The binder covers a patch of the target where a tryptophan and two phenylalanines lie beside a glycine-rich loop, with basic side chains along one edge and a proline-leucine loop along another. The target is the Bacteriocin-protection, YdeI or OmpD-Associated protein from Pedobacter, possibly a single domain of it, and the binder is a 64-residue minibinder with three helices. All structures and outcomes here are computed, with nothing measured in the lab.

Target sequence: MSALLLDKILMLEKFPGKGGWTFVRLPEIKTPSGKPLGWDKVRALFDDFEVSEMGLLSLGNGQRFLPVKSQIRKSIGKQAGDQIRLQLFARIKELDVRAEFLLCLEDDPEALTHFQSWKAQEREKYISWIEQAQNTEQQVERMAQAVDRIAAGLFFTS

Starting binder: SRAERLKAELRRLIRTHKFLAENGLASPEELERIENQIFQVMLAAIDEGFADDDPDEDRIFGWN

Backbone model:
Amino acid sequence: MSALLLDKILMLEKFPGKGGWTFVRLPEIKTPSGKPLGWDKVRALFDDFEVSEMGLLSLGNGQRFLPVKSQIRKSIGKQAGDQIRLQLFARIKELDVRAEFLLCLEDDPEALTHFQSWKAQEREKYISWIEQAQNTEQQVERMAQAVDRIAAGLFFTS
Amino acid sequence: SRAERLKAELRRLIRTHKFLAENGLASPEELERIENQIFQVMLAAIDEGFADDDPDEDRIFGWN
């Protein structure tokens, strides 16, 4: 279950100029200190229309905003000047399988040596199998199994 | 063209912000100043009309 970050009635606005983006201002949500732009992702409900993942953008003064694209506006029948109910939920950070698997291999020099000696197609078989697990716990279990098999020099299908 | 210069400047600022943030080389205040610069360049791009109602923020900001 994702943590609720915001549930407010907010007004759709439009930036001035020829191109003019429609957006919603998020004054209660501040940029995390010391992180790159887009580090924090959210799941958003614009009225009843869900966007599974969005990056929060910066107004440059510590305040954040979200663009409200035409697909969203058409679905909810609204435009700049209208009010929406905006619900934001923190995204649970998904496991970066490739990065975490590399860290696991780096802790086992024999496995790392075998894995690095293989062609990319063989390396991808292990990575794909790990990625296909139903949840993060199973992905971690598959990483451990993969490292043990690779340390023994075993290709994925051997 | 001016559109290409604005896009290049935006990419440069975003890369600089990412580098400084990831390496701890700037204070929160310096990072906020760069964020303001990014926003101002973005507004200039919108004013020129090449960033319309359907912005491609993933391409513009380089995140997935």
């Amino acid at each position: 279950m994702s943590a609720l970050l915001l549930d407010k009635i907010l007004m759709l606005e439009k930036f001035p100029g020829k191109g003019g983006w429609t957006f919603v201002r998020l004054p209660e949500i501040k940029t995390p200190s010391g992180k790159p732009l887009g580090w924090d992702k959210v799941r958003a409900l614009f009225d009843d229309f869900e966007v599974s993942e969005m990056g929060l953008l910066s107004l440059g003064n510590g305040q954040r905003f979200l663009p409200v694209k035409s697909q969203i506006r058409k679905s909810i029948g609204k435009q700049a000047g209208d009010q929406i109910r905006l619900q934001l939920f923190a995204r649970i950070k998904e496991l970066d399988v490739r990065a975490e698997f590399l860290l696991c291999l780096e802790d086992d020099p024999e496995a790392l040596t075998h894995f690095q000696s293989w062609k990319a197609q063989e390396r991808e078989k292990y990575i794909s199998w790990i990625e296909q697990a139903q949840n993060t716990e199973q992905q971690v279990e598959r990483m451990a199994q993969a490292v043990d098999r690779i340390a023994a020099g075993l290709f994925f299908t051997s | 063209s001016r559109a290409e210069r604005l896009k290049a400047e935006l990419r440069r600022l975003i890369r600089t912000h990412k580098f400084l943030a990831e390496n701890g080389l700037a204070s929160p205040e310096e990072l906020e100043r760069i964020e303001n610069q990014i926003f101002q360049v973005m507004l200039a791009a919108i004013d020129e009309g090449f960033a319309d109602d359907d912005p491609d923020e993933d391409r513009i900001f380089g995140w997935n």

At the start, binder helix 2 lays F39, M42, L43 and I46 across target F15, with M42 and I46 also reaching target W21. Further along, binder D53 and E57 form salt bridges with target R73 and K69, respectively. Mutations are always in the binder. Each mutant is compared with the reference, the best design so far, and its mutations carry forward only if it outperforms that design.

D53I underperforms the starting design in silico. Isoleucine cannot pair with target R73 as this loop aspartate does, and the mutant cannot be placed reliably on the target. The missing charge may contribute, but there are no dependable new contacts to check.

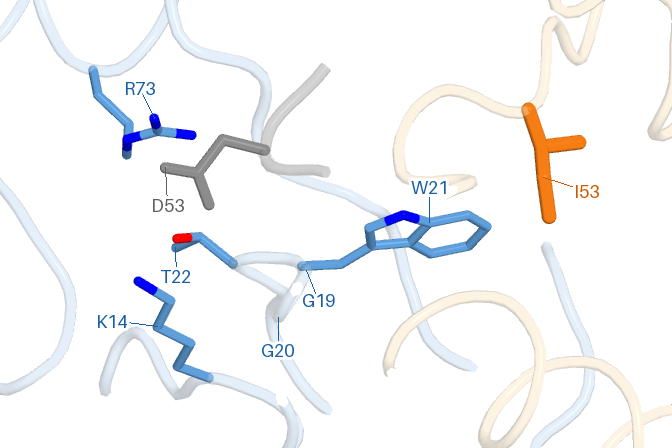
D53I laid onto the earlier pose near target W21, T22 and R73, with the old side chain gray, the new one orange and target residues blue. Here and below, any dashes link polar atoms that lie close in one sampled model; the text goes by what most predictions agree on, which may be fewer bonds.

N64D performs on a par with the reference. The binder's terminal residue only grazes target K41 in either form. New contacts from binder I38 and W63 to target L37 bring no net benefit.

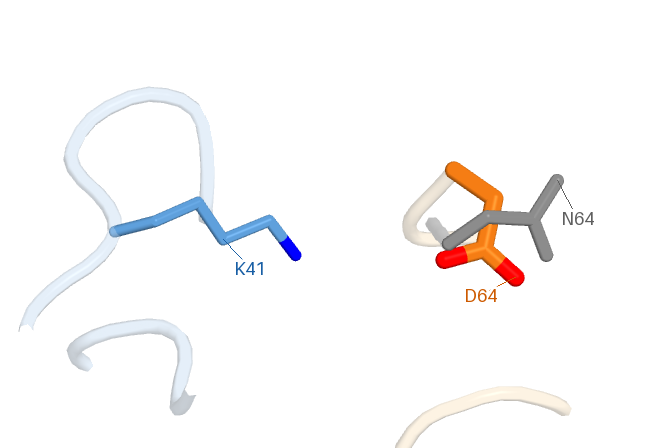
N64D beside target K41.

The double mutant F39L/G49E underperforms in silico. Binder F39 normally rests against target F15 and L59, while binder G49 skirts target K18 and G19. The mutant's placement is uncertain, so a smaller hydrophobe, the loss of a flexible glycine, or both could be responsible.

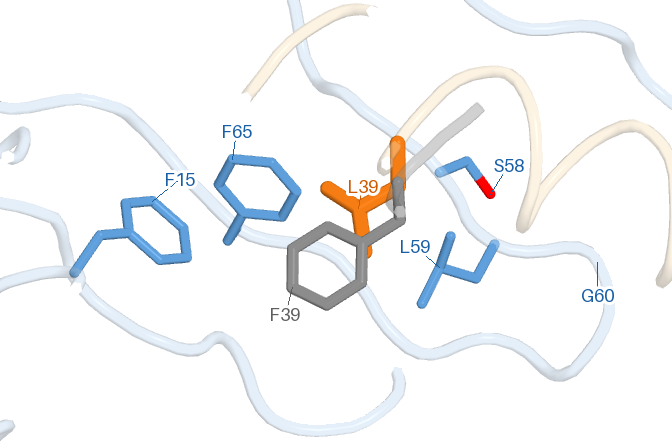
F39L among target F15, L59 and F65.

F39K/G49R also underperforms, again without a trustworthy pose. Lysine would bring a charge to the nonpolar site at target F15 and L59, which is probably unfavorable. Since the loop glycine changes here too, neither position can be singled out.

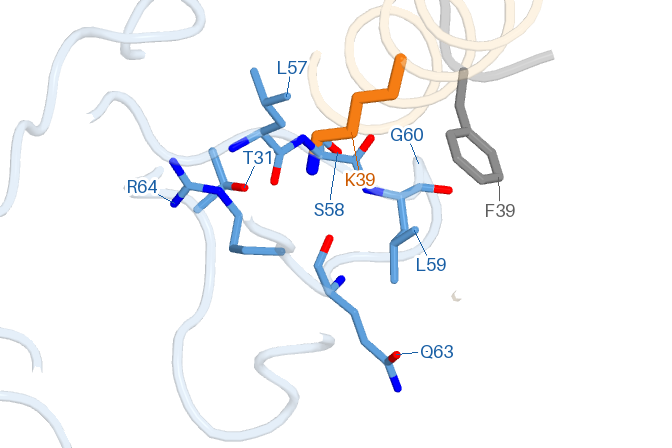
F39K laid onto the earlier pose near target L57, S58 and L59.

K18V/M42L outperforms the reference in silico by a wide margin and replaces it. In helix 1, a lysine with no lasting partner gives way to a valine that sits against target P36. Binder H17 gains a hydrogen bond to the backbone of target L37, and binder L31 meets target G34. In helix 2, L42 keeps target W21 but gives up methionine's reach to F15 and F65, while binder I46 adds a backbone hydrogen bond to target K18. These gains seem to outweigh the lost links from binder D53 and D54 to target R73 and S70, though the credit cannot be divided between the mutations.

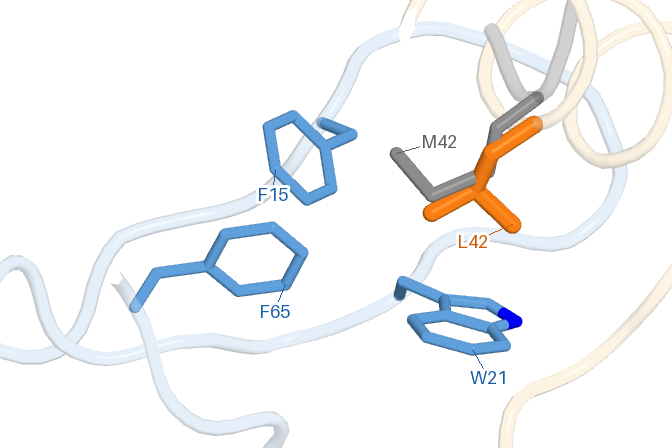
M42L with target F15, W21 and F65.

Adding E57V outperforms that design in silico and sets a new reference. This helix 3 position loses its salt bridge with target K69 but stays against target W21. A compact nonpolar side chain may simply be a better neighbor for the indole ring than a carboxylate.

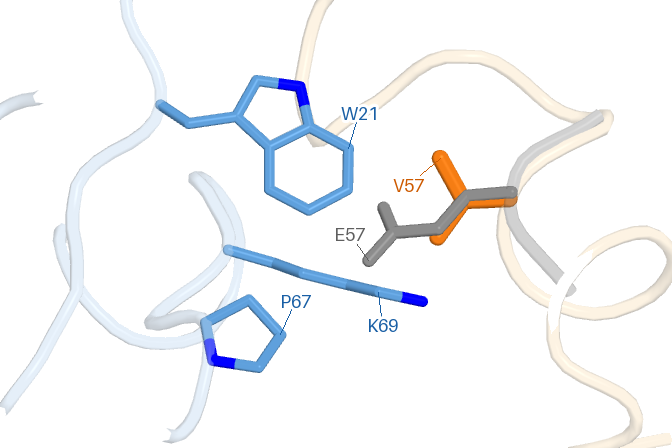
E57V near target W21, P67 and K69.

With L42T/D52E, performance is essentially unchanged. Threonine still touches target W21. Glutamate preserves the salt bridge that binder D52 now makes with target R73 and adds hydrogen bonds to the backbone of target T22 and S70, without any overall gain.

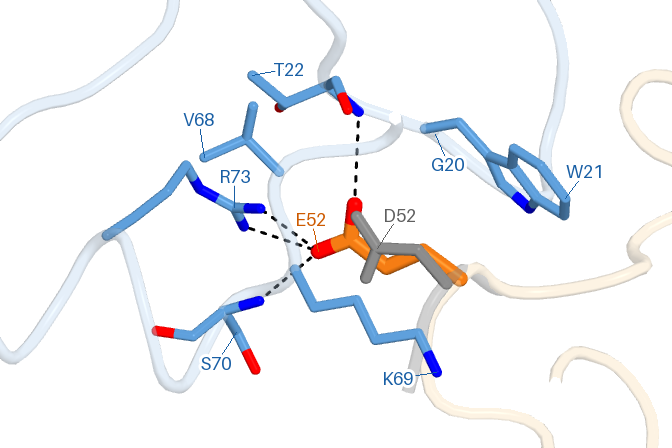
D52E among target W21, T22, K69, S70 and R73.

E32R ties with the reference. The helix 2 glutamate only brushes target N61 and G62, and arginine finds no stable partner, which suggests that charge matters little here.

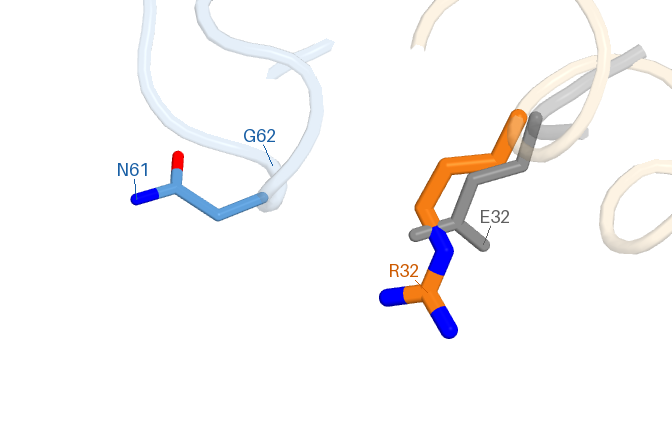
E32R near target N61 and G62.

N36H makes no appreciable difference. Asparagine in helix 2 lies against target G60, whereas histidine hardly reaches it, so this contact can apparently loosen at little cost.

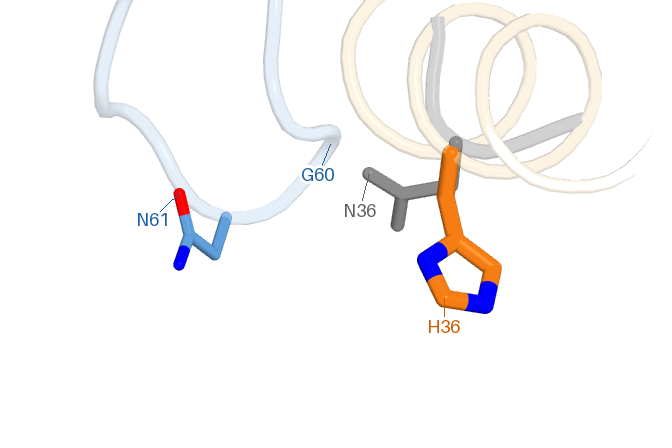
N36H beside target G60 and N61.

H17V/F50I comes out level in silico. Binder helix 1 loses contacts with target P36 and L37, while binder E35 and N36 gain polar links to target R64 and S58, perhaps in compensation. In the binder's loop, I50 lacks phenylalanine's packing against target W21 but retains the hydrogen bond from its own backbone to that residue.

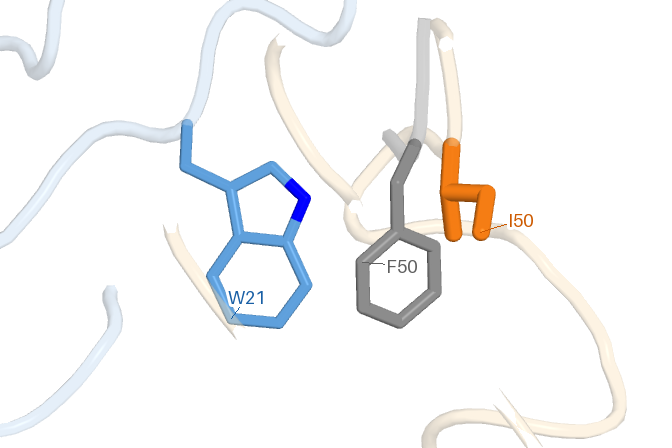
F50I next to target W21.

N36S/R59E outperforms the reference in silico, and both mutations carry forward. Serine lies against target G60 just as asparagine does, and binder position 59 in helix 3 has no persistent target contact before or after. The contacts do not explain the improvement.

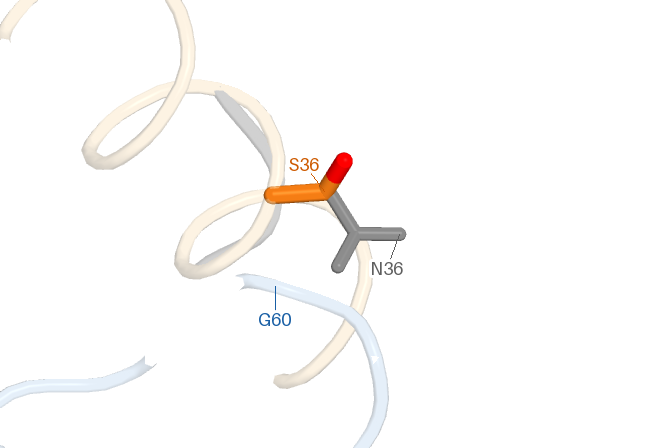
N36S beside target G60, with the old binder laid onto the new pose.

G24N/G62W matches the new reference. The asparagine just skims target Q132, and the tryptophan settles against target L37 and G38. That added surface may be offset elsewhere, as binder A51 loses its hydrogen bond to target W21 and binder W63 leaves target K69.

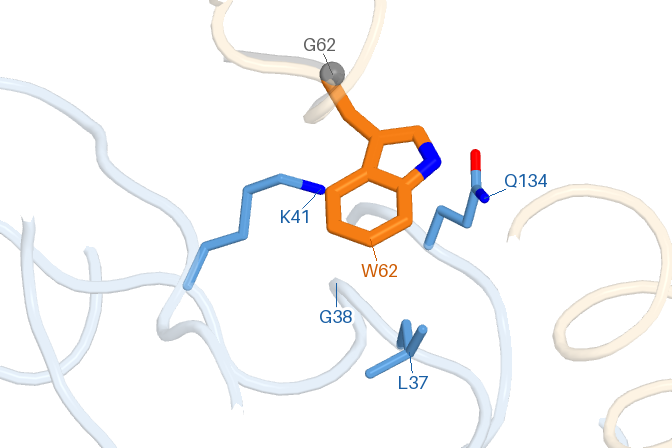
G62W near target L37, G38 and K41.

In silico, F39Y/I46D underperforms. Tyrosine keeps the contacts of binder F39 with target F15, L59 and F65, and aspartate adds hydrogen bonds to the backbone of target G17, G19 and G20. However, binder A51, D52 and W63 each lose a contact. Placing a charge against target F15 and W21 may cost more in shed water than the new bonds repay, although the tyrosine hydroxyl could also contribute.

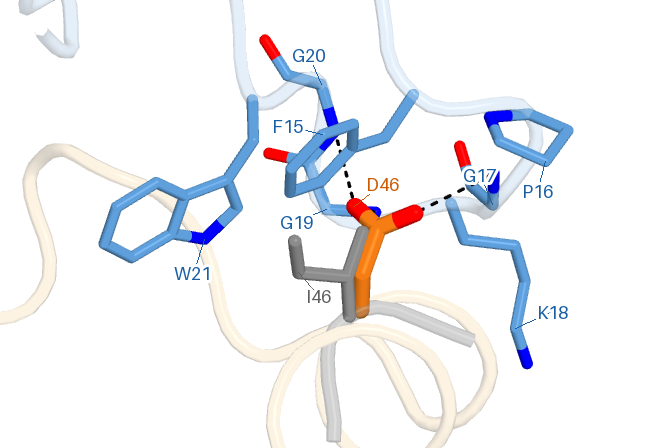
I46D with the target segment from F15 to W21.

I46F holds even with the reference. Phenylalanine covers target F15, G19 and W21, adds G20, and preserves the backbone hydrogen bonds to target K18 and G19. The site appears to have room for a larger nonpolar group without rewarding it.

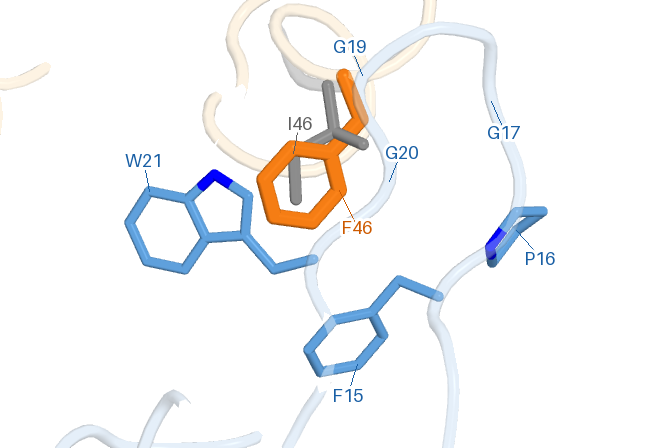
I46F among target F15, G19, G20 and W21.

D52I is likewise neutral in silico. The salt bridge to target R73 and the hydrogen bond to target T22 disappear, but isoleucine extends the packing to target P67 and V68, and binder D53 bonds to the backbone of target S70. Nonpolar contact seems able to stand in for charge pairing here.

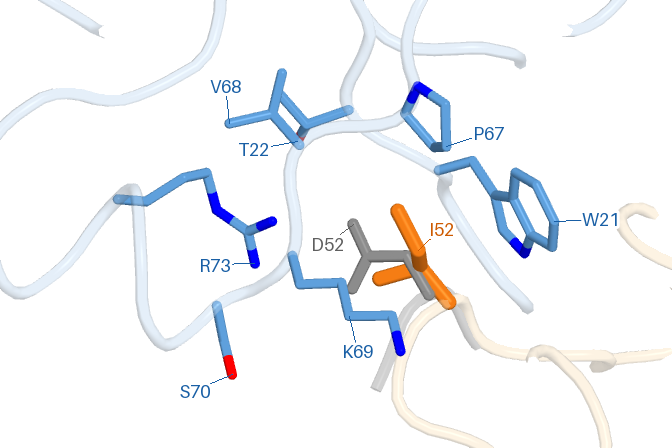
D52I near target W21, P67, V68, K69 and R73.

G49D/F50W underperforms by a large margin. Aspartate finds no lasting partner, and tryptophan touches target W21 but no longer makes the backbone hydrogen bond to it. Binder I46 also loses its bond to target K18, and binder D52 and W63 part from target K69. Either mutation could be distorting the binder's loop.

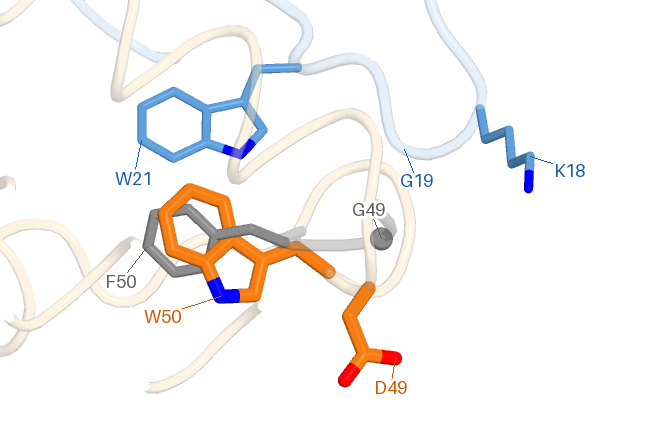
G49D and F50W with target K18, G19 and W21.

H17V/A51Y underperforms in silico, and the binder shifts on the target. Valine keeps target P36 but loses histidine's hold on L37. Tyrosine leans on target W21, while the backbone hydrogen bonds from binder positions 50 and 51 to that residue vanish, as does the one from binder I46 to target K18. Because H17V appears in an earlier neutral pair, A51Y is the likelier cause, but it is not tested alone.

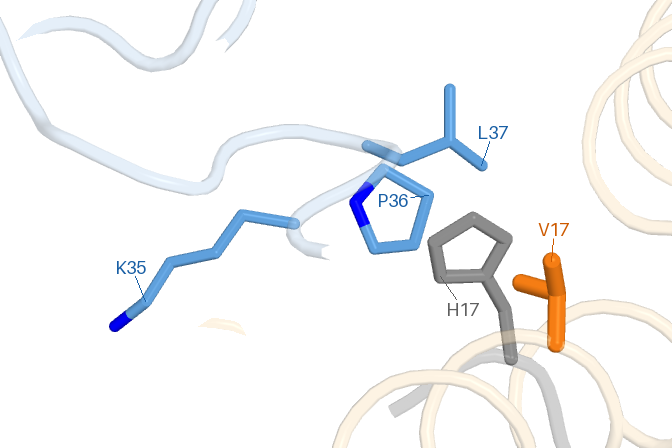
H17V beside target K35, P36 and L37.

The pair I46Y/F50Y heavily underperforms the reference. Binder Y46 loses target F15 and the backbone bond to target K18, while binder Y50 makes no sustained contact at all. Phenylalanine is acceptable at both positions, so one or both added hydroxyls may be hard to accommodate.

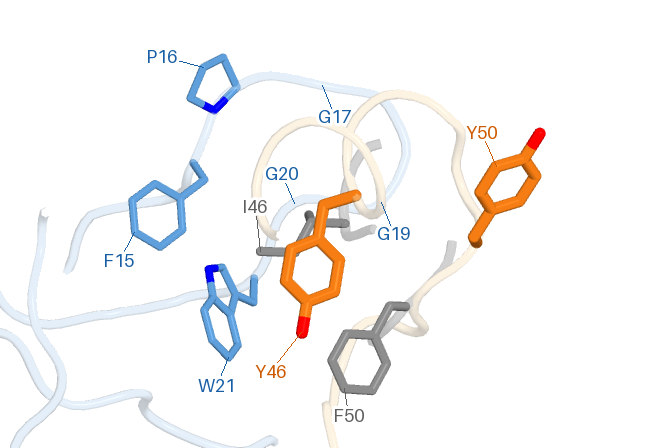
I46Y and F50Y near target F15, G19 and W21.

F50S on its own underperforms sharply in silico. Serine loses both the packing and the backbone hydrogen bond with target W21, and merely grazes target K18 and G19. Binder I46, A51 and D52 lose hydrogen bonds too, suggesting that a suitably sized hydrophobe at position 50 holds the whole loop in place.

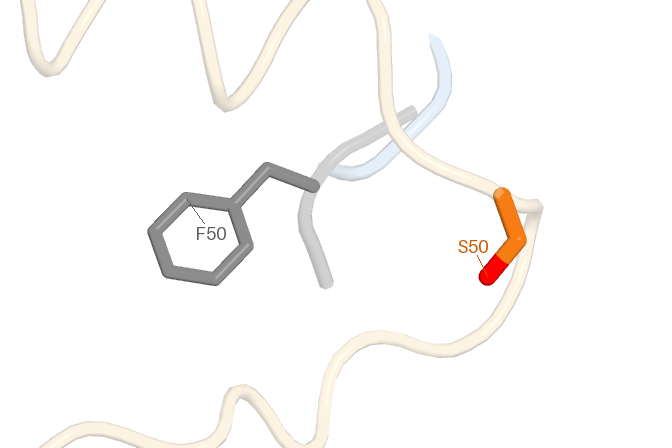
F50S with the old binder laid onto the new pose and no target residue close enough to draw.

The best design overall is K18V/N36S/M42L/E57V/R59E, which far outperforms the start in silico and has a confidently predicted interface.

Final binder: SRAERLKAELRRLIRTHVFLAENGLASPEELERIESQIFQVLLAAIDEGFADDDPDVDEIFGWN

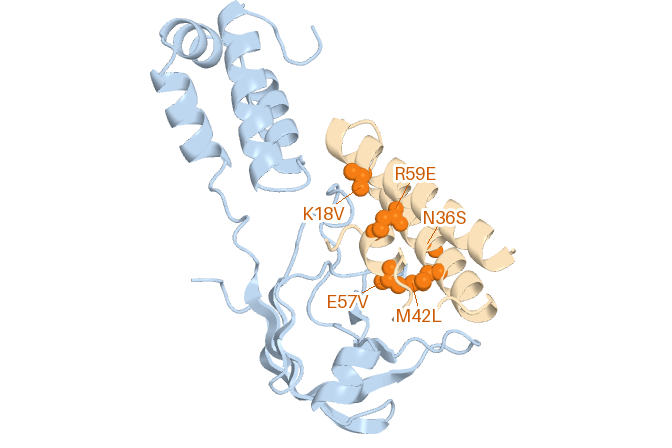
The final complex, with the target pale blue, the binder pale orange and side chains that differ from the start as orange spheres.

The predictions favor a binder that surrounds target W21 and F15 with nonpolar side chains. Binder F39, L43 and I46 cover target F15, while binder L42, I46, F50, V57 and F61 gather around target W21, with valine preferred to glutamate at 57. Binder W63 extends the interface over target M54, G55 and L57. Helix 1 supplies a second foothold at target P36 and L37, where the favored design has a small hydrophobe at binder position 18.

Binder position 50 does best with phenylalanine or, in the one pair tested, isoleucine, and position 46 accepts either. The backbone hydrogen bonds from these positions to target W21 and K18, respectively, are missing in all the largest predicted setbacks. Binder positions 32, 36, 52 and 64 are more permissive, and extra hydrogen bonds do not by themselves improve a design.

The predictions disfavor serine at binder position 50 and isoleucine at 53. On the weaker evidence of paired mutations, they also argue against replacing binder F39, exchanging binder G49 for a charged residue, or placing aspartate or tyrosine at 46, tryptophan or tyrosine at 50, or tyrosine at 51.